Student: One arginine on this target, a TetR family transcriptional regulator from Verrucomicrobiota, stands out: it meets an aspartate, an isoleucine and two phenylalanines of the starting antibody Fv.

The target sequence is: MKPAAKDNPRSPEHLEAQRNRILDASEECFIKYGFHAASMARVAETAGISQGLAYRYFKSKSAIILAIIERQLTERQSITEECSSAEDYVRKILGIVESWSNADFSRMNPVLFLEMCSEASRDPDVQAAITRADSEYRSDFKKWMQNLADKSGVSLSEEEISKRFYALQCLIEGTALLVTRQEQRTTSNEWVLSFIRQIVTP

The starting Fv is: VH: EVQLVQSGAEVKKPGSSVKVSCKASGGDAGLIKFSWVRQAPGQGLEWMGGILRLIDLINYAQKFQGRVTITADESTSTAYMELSSLRSEDTAVYYCARQRFFRPKFESWGQGTLVTVSS VL: NFMLTQPHSVSESPGKTVTISCTRSSGSIGESGVYWYQQRPGSAPTTVIYRSSQRASGVPDRFSGSIDSSSNSASLTISGLKTEDEADYYCQSHPGRSHIHVFGGGTKLTVL

A model of the two together, with the target as the first chain:
Amino acid sequence: MKPAAKDNPRSPEHLEAQRNRILDASEECFIKYGFHAASMARVAETAGISQGLAYRYFKSKSAIILAIIERQLTERQSITEECSSAEDYVRKILGIVESWSNADFSRMNPVLFLEMCSEASRDPDVQAAITRADSEYRSDFKKWMQNLADKSGVSLSEEEISKRFYALQCLIEGTALLVTRQEQRTTSNEWVLSFIRQIVTP
Amino acid sequence: EVQLVQSGAEVKKPGSSVKVSCKASGGDAGLIKFSWVRQAPGQGLEWMGGILRLIDLINYAQKFQGRVTITADESTSTAYMELSSLRSEDTAVYYCARQRFFRPKFESWGQGTLVTVSS
Amino acid sequence: NFMLTQPHSVSESPGKTVTISCTRSSGSIGESGVYWYQQRPGSAPTTVIYRSSQRASGVPDRFSGSIDSSSNSASLTISGLKTEDEADYYCQSHPGRSHIHVFGGGTKLTVL
Repeated sequence: MKPAAKDNPRSPEHLEAQRNRILDASEECFIKYGFHAASMARVAETAGISQGLAYRYFKSKSAIILAIIERQLTERQSITEECSSAEDYVRKILGIVESWSNADFSRMNPVLFLEMCSEASRDPDVQAAITRADSEYRSDFKKWMQNLADKSGVSLSEEEISKRFYALQCLIEGTALLVTRQEQRTTSNEWVLSFIRQIVTP
Repeated sequence: EVQLVQSGAEVKKPGSSVKVSCKASGGDAGLIKFSWVRQAPGQGLEWMGGILRLIDLINYAQKFQGRVTITADESTSTAYMELSSLRSEDTAVYYCARQRFFRPKFESWGQGTLVTVSS
Repeated sequence: NFMLTQPHSVSESPGKTVTISCTRSSGSIGESGVYWYQQRPGSAPTTVIYRSSQRASGVPDRFSGSIDSSSNSASLTISGLKTEDEADYYCQSHPGRSHIHVFGGGTKLTVL
């Protein structure tokens, strides 16, 4: 079977690529101006497209904001699910934190995370999306930790797993916050990773 | 635990349309993220399209673009798939499948609906 | 746009080990998770492996999944093969940052 001969502008792959192009430009705008001050006109200009084309993919700025939130939360959940061991998890987090130290925010952007948190305090749709994402993440972490514990011959109660999830969430989100304050602490990465290792090791 | 119950088997003539329903019940029964997948006799699973309601995203596989419409009725927790301009090769079992909100995994499947297209 | 290629059929005796491959035609297999589904005759599919290597709840330890970056493929391995494992098996994945889904062609496992 031959691959597709060329890009089909109506293909689902092409449509998703254009959607993602708009979302990437939107992230750039939102990081620079915040959700409030960025306009559809600025998003379209940054993406190199007309406002009309942007509106064909997204009916409002709020639709773009929700799509970015969905994408950010999916990337957070995806990272956790990619790991089959505690060591895998620590390595993945180290890679993300090292990218932040090099001003590479292509994965799990901490500035966008802060904008999402601020928006959640005022927008019930944003708050609901975050609450659902946290619920799914907690459920998956519980299953993942139980798997690790079983492999190690260790018994962990649901209460203990819940405490570990809370601690992990605080450490990761706190680290993201500190990065946005432009602190240049490479040794704090080692301390954070040491605590993360303790949390995810049965 | 979410259960998905689909409408009954249908026999259709070429050129007509079919609309298959899928009702979710039990557990967290919301139809926030779901897909339709079909399987022709003796063939494999084929993704037709899906919807993510949080962001109003509807995607269709290219093969079905223009012939398939996927909708949902939140008040009845029922998803629908309508396939138009039916051909004999559209004879298949049609499944609805619910996905995790932030994951591509198909975790709950309906029982399937046989649609037979014959003259 | 990519395809997932599986062997059409595999067969093996009870108690032996079988491996079902799933090769991605373009882009990296590790870019996103690979999910495996089991479908017995007359039934809807059920999930066996999620996230390339993690078993779904209730799936026996003899089922395992893996990724091989050098061949750009995923594998489902079933050890201690039982007659009840006779079924069709499908892999599924998606492009990164995409809500589009791709299934492999399916593999009929026969337990002789």

Tutor: That is target Arg132, on a largely helical surface rich in acidic residues. Numbering runs sequentially along each chain, rather than by an antibody scheme. Every structure and binding outcome here comes from computation, not experiment.

Student: What does heavy-chain F102Y + light-chain S98N do?

Tutor: Predicted binding is greatly reduced. In the start, Phe102 of CDR-H3 rests against target Glu70, Leu73, Thr74, Arg132 and Ala133, while Ser98 of CDR-L3 hydrogen-bonds to target Glu16. The variant has no reliable pose, and neither substitution can be blamed alone.

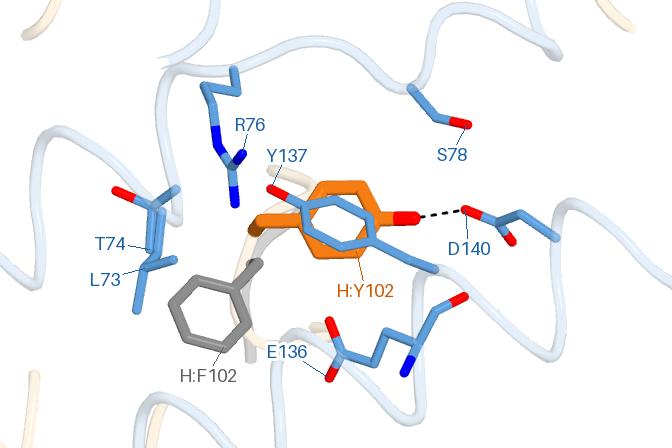
Heavy-chain F102Y near target Leu73, Thr74 and Glu136, with the old side chain gray, the new one orange and target residues blue. Throughout, dashed lines are the polar contacts of just the one model drawn; some don't hold up in repeat predictions, and the text doesn't count them.

Student: And light-chain I100W?

Tutor: The predicted effect is negative. Like isoleucine, tryptophan touches target Pro12 and Glu13, but light-chain Ser98 and His99 each lose a hydrogen bond to target Glu16. Its bulk may displace the loop.

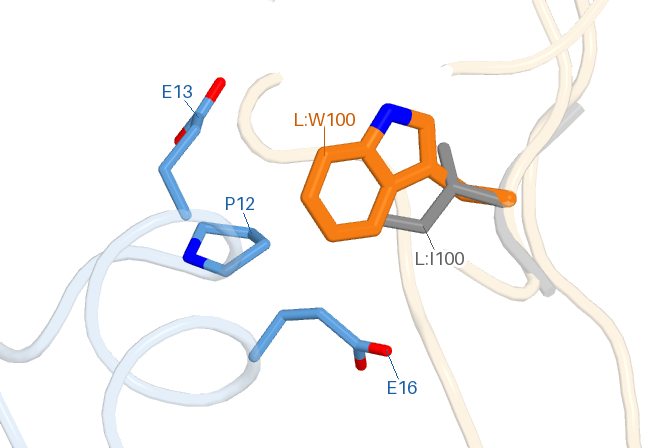
Light-chain I100W beside target Pro12, Glu13 and Glu16.

Student: What about light-chain H99Y?

Tutor: Predicted binding is sharply reduced. The histidine hydrogen-bonds to both Glu16 and Glu70 of the target. Tyrosine may bridge them less well, but there is no dependable pose to inspect.

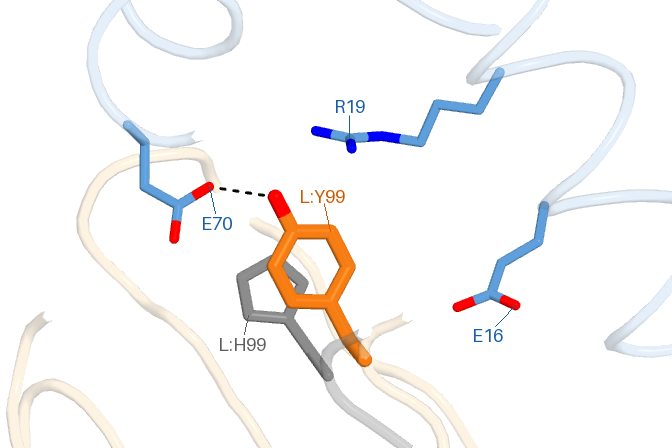
Light-chain H99Y with target Glu16, Arg19 and Glu70.

Student: How does heavy-chain R103S fare?

Tutor: It improves predicted binding and becomes the template, the design that further substitutions build on. Arginine lies against target Gln77 and forms a salt bridge with Glu81, which serine only grazes. Light-chain Tyr35 now hydrogen-bonds to that glutamate, so the smaller residue perhaps makes room for another partner.

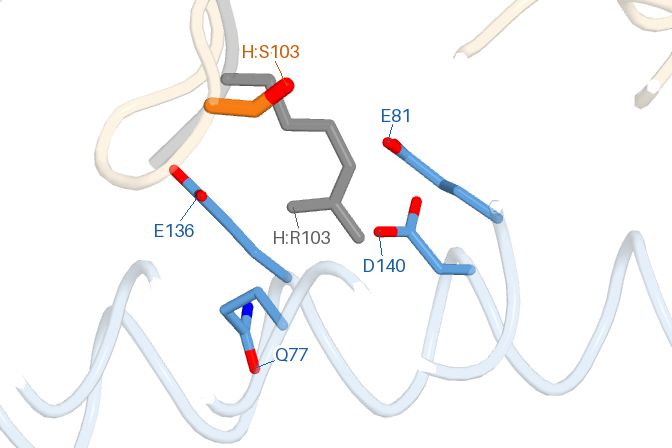
Heavy-chain R103S near target Gln77 and Glu81.

Student: What happens with heavy-chain F101K?

Tutor: Predicted binding is reduced. Phenylalanine packs against target Arg132 and Glu136. Lysine keeps the backbone hydrogen bond to Glu136 but loses the packing there, and its positive charge probably repels Arg132.

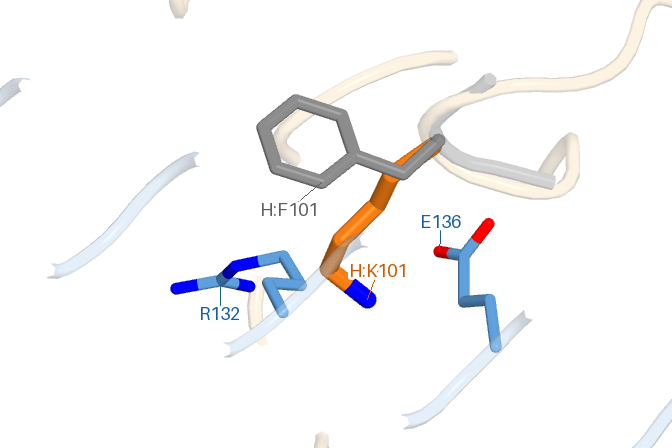
Heavy-chain F101K beside target Arg132 and Glu136.

Student: And heavy-chain R100K + light-chain R97Y?

Tutor: Together they have a negative predicted effect. Lysine retains the salt bridge to target Asp140 but drops arginine's salt bridge and hydrogen bond to Glu136. Tyrosine trades a salt bridge with target Asp24 for a hydrogen bond to Glu70. Either loss could matter.

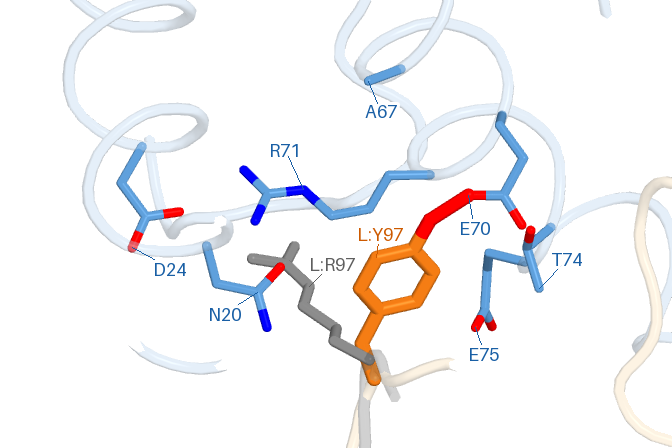
Light-chain R97Y among target Asn20, Asp24, Glu70 and Arg71.

Student: What does heavy-chain F101G give?

Tutor: A strongly negative predicted effect, with no trustworthy pose. Glycine removes the ring that covers target Arg132 and Glu136, and may also loosen CDR-H3.

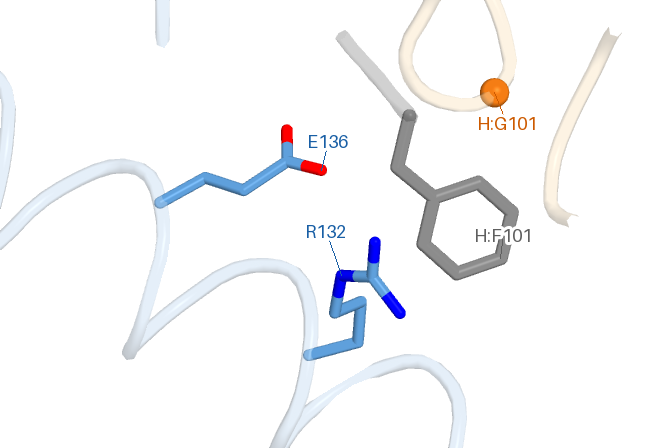
Heavy-chain F101G laid onto the earlier design's pose, with target Arg132 and Glu136.

Student: How about heavy-chain L54Q+F102M?

Tutor: Predicted binding is essentially unchanged, so the template stays. In CDR-H2, glutamine gives up leucine's contact with target Glu70 but hydrogen-bonds to Arg132. Methionine keeps phenylalanine's contacts with target Glu70, Leu73 and Ala133, suggesting that a flexible hydrophobic side chain can serve here, although the two effects might offset each other.

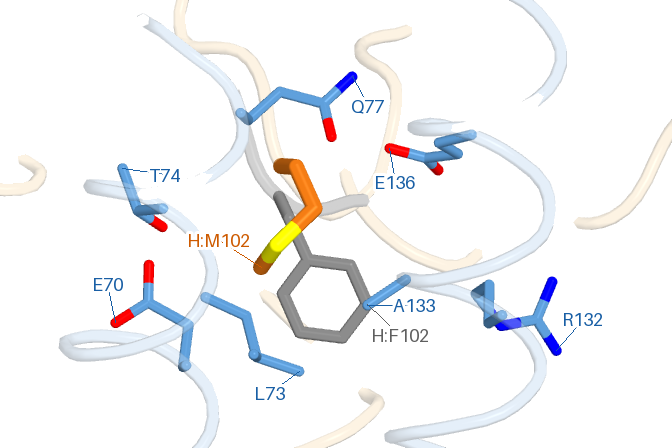
Heavy-chain F102M among target Glu70, Leu73, Thr74 and Ala133.

Student: And heavy-chain K105Y + light-chain G96H?

Tutor: The predicted effect is positive, and both join the template. Lysine only brushes target Glu81 and Asp140, and the glycine, tyrosine and histidine make no lasting target contact. Elsewhere, heavy-chain Leu54 gains packing against target Leu66, while light-chain Tyr35 and His99 each lose a hydrogen bond. These contacts do not explain the gain.

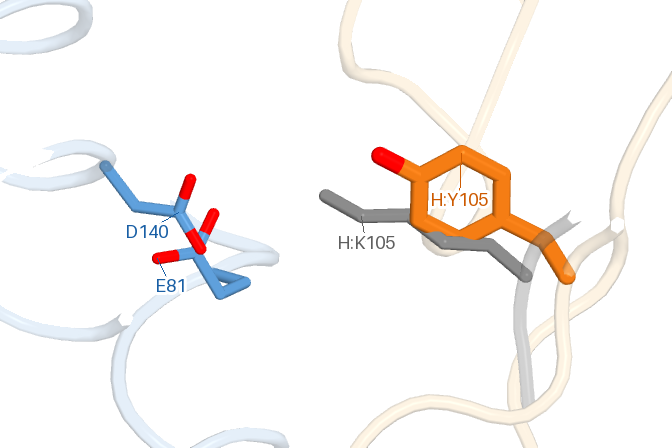
Heavy-chain K105Y with target Glu81 and Asp140.

Student: What comes of heavy-chain F101L+P104Y?

Tutor: Predicted binding is improved, and this pair is carried forward too. Leucine stays against target Arg132 but lets go of Glu136. Tyrosine reaches target Thr74, where proline has no stable contact, and heavy-chain Ser103 gains a hydrogen bond to target Glu81. The loop may settle differently, though the credit cannot be divided.

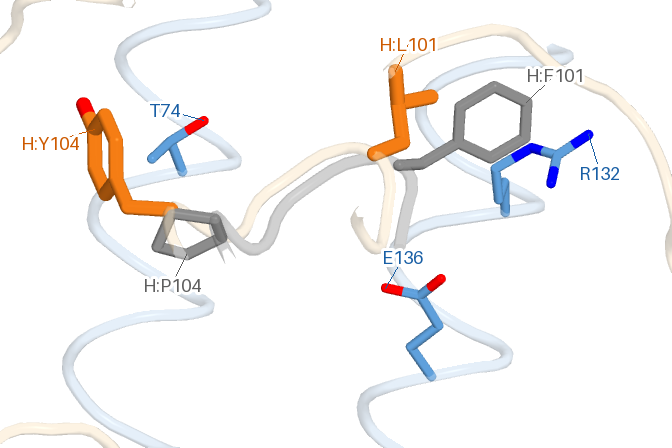
Heavy-chain F101L+P104Y with target Thr74, Arg132 and Glu136.

Student: What about heavy-chain R100Y?

Tutor: That reduces predicted binding. Tyrosine still leans on target Glu136, but arginine's hydrogen bond to that residue's backbone and its salt bridge with Asp140 are gone. This acidic patch appears to prefer a positive partner.

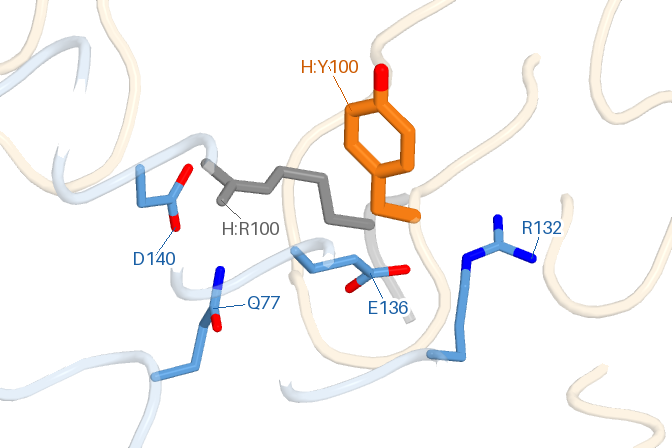
Heavy-chain R100Y near target Glu136 and Asp140.

Student: And heavy-chain N59D?

Tutor: Its predicted effect is negative. The CDR-H2 asparagine rests against target Glu16. Aspartate has nearly the same shape but puts a negative charge beside that glutamate, making repulsion the likely cause.

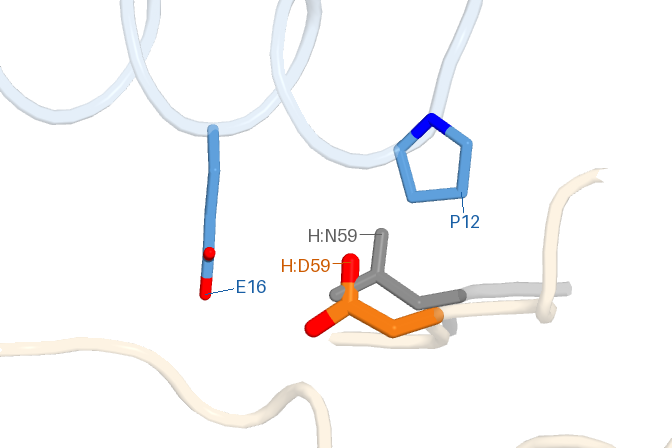
Heavy-chain N59D beside target Pro12 and Glu16.

Student: How does light-chain S98H compare?

Tutor: It leaves predicted binding about the same and is not kept. Serine touches target Glu16, and histidine reaches Glu13 as well, without evident benefit.

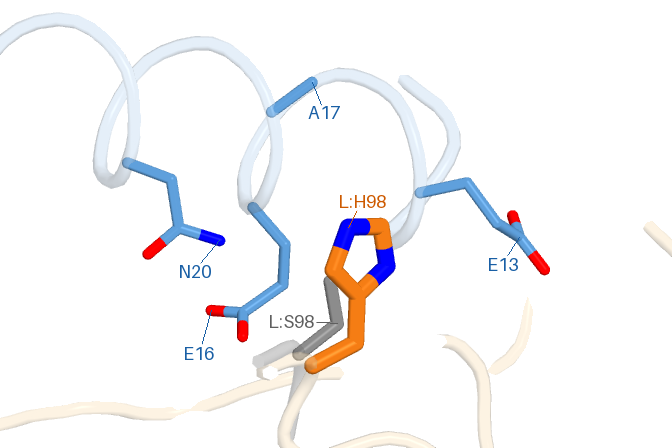
Light-chain S98H near target Glu13 and Glu16.

Student: What does light-chain G33Y do in CDR-L1?

Tutor: Predicted binding is reduced. Glycine has no persistent contact, whereas tyrosine packs against and hydrogen-bonds to target Gln77. However, heavy-chain Phe102 loses its contact with that glutamine, and heavy-chain Ser103 its bond to target Glu81. Despite new salt bridges elsewhere, the ring may compete with CDR-H3 for space.

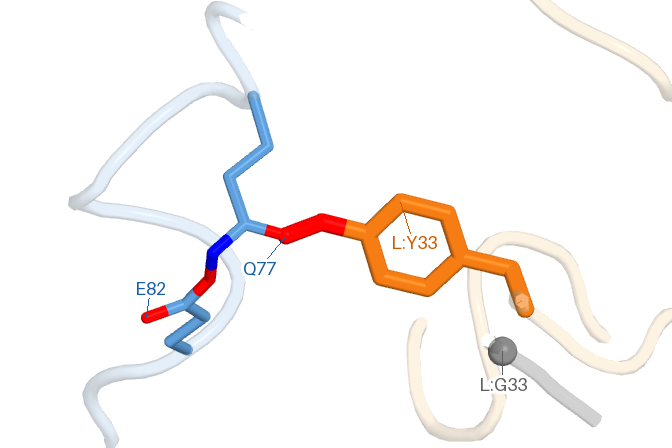
Light-chain G33Y with target Gln77 and Glu82.

Student: And heavy-chain R100Y + light-chain Q54Y?

Tutor: The predicted effect is strongly negative. The heavy-chain salt bridge to target Asp140 disappears again. In CDR-L2, tyrosine exchanges glutamine's contacts with target Glu81, Glu82 and Ser84 for Cys83 and Trp144. Since R100Y alone costs less, Q54Y seems to add harm in this pairing.

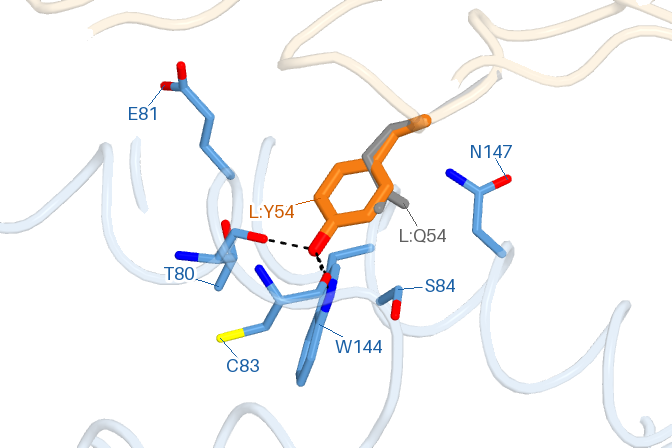
Light-chain Q54Y near target Cys83 and Trp144, with the old binder laid onto the new pose.

Student: What about light-chain R97Q+H99Y?

Tutor: This variant reduces predicted binding. Glutamine replaces a like-charge encounter with target Arg71 by a hydrogen bond, but forfeits the salt bridge to Asp24. Tyrosine preserves histidine's current bonds to target Glu16 and Glu70. The lost bridge may matter, but H99Y is also unfavorable alone in the starting design.

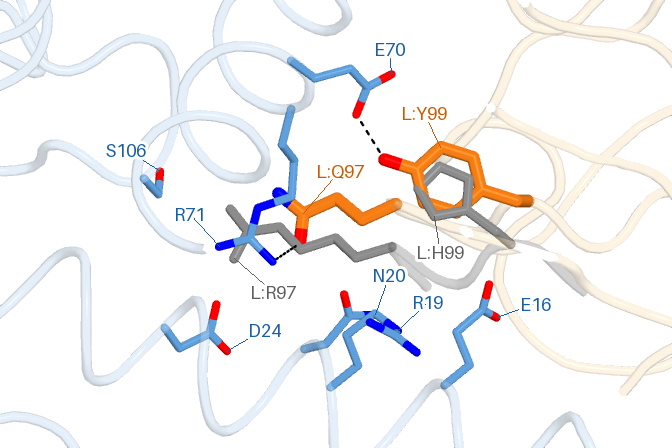
Light-chain R97Q+H99Y among target Glu16, Asp24, Glu70 and Arg71.

Student: Which design is best overall?

Tutor: The template carrying heavy-chain F101L+R103S+P104Y+K105Y and light-chain G96H, whose predicted binding is greatly improved over the start, with a confidently modelled interface.

Its sequence is: VH: EVQLVQSGAEVKKPGSSVKVSCKASGGDAGLIKFSWVRQAPGQGLEWMGGILRLIDLINYAQKFQGRVTITADESTSTAYMELSSLRSEDTAVYYCARQRLFSYYFESWGQGTLVTVSS VL: NFMLTQPHSVSESPGKTVTISCTRSSGSIGESGVYWYQQRPGSAPTTVIYRSSQRASGVPDRFSGSIDSSSNSASLTISGLKTEDEADYYCQSHPHRSHIHVFGGGTKLTVL

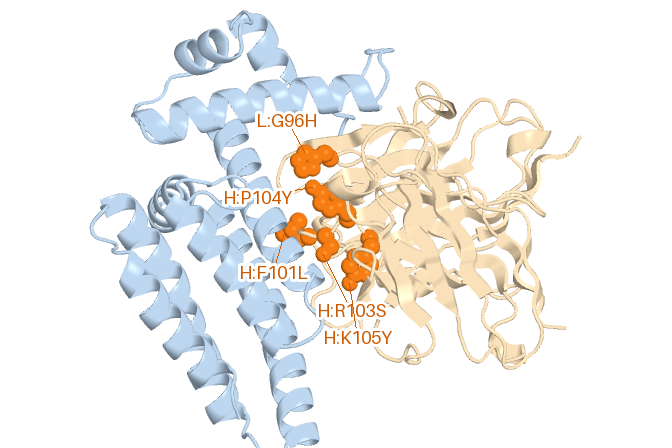
The whole final complex, with the target pale blue, the binder pale orange and side chains that differ from the start as orange spheres.

Student: So what does this target want from a binder?

Tutor: The predictions favor a hydrophobic center with polar and charged partners around it. On the heavy chain, that means Phe102, or possibly methionine, against target Leu73 and Ala133, leucine or phenylalanine at 101 against target Arg132, and Arg100 facing target Glu136 and Asp140. A small serine suits heavy-chain 103, while the tyrosines at 104 and 105 and light-chain His96 are supported only within their pairs. On the light chain, the predictions favor Arg97 by target Asp24, His99 between target Glu16 and Glu70, and Ile100 against target Pro12 and Glu13.

They disfavor lysine or glycine at heavy-chain 101, aspartate at heavy-chain 59, and tyrosine at heavy-chain 100. Large aromatic residues at light-chain 33, 99 and 100 also lower predicted binding, even where they keep or add contacts of their own.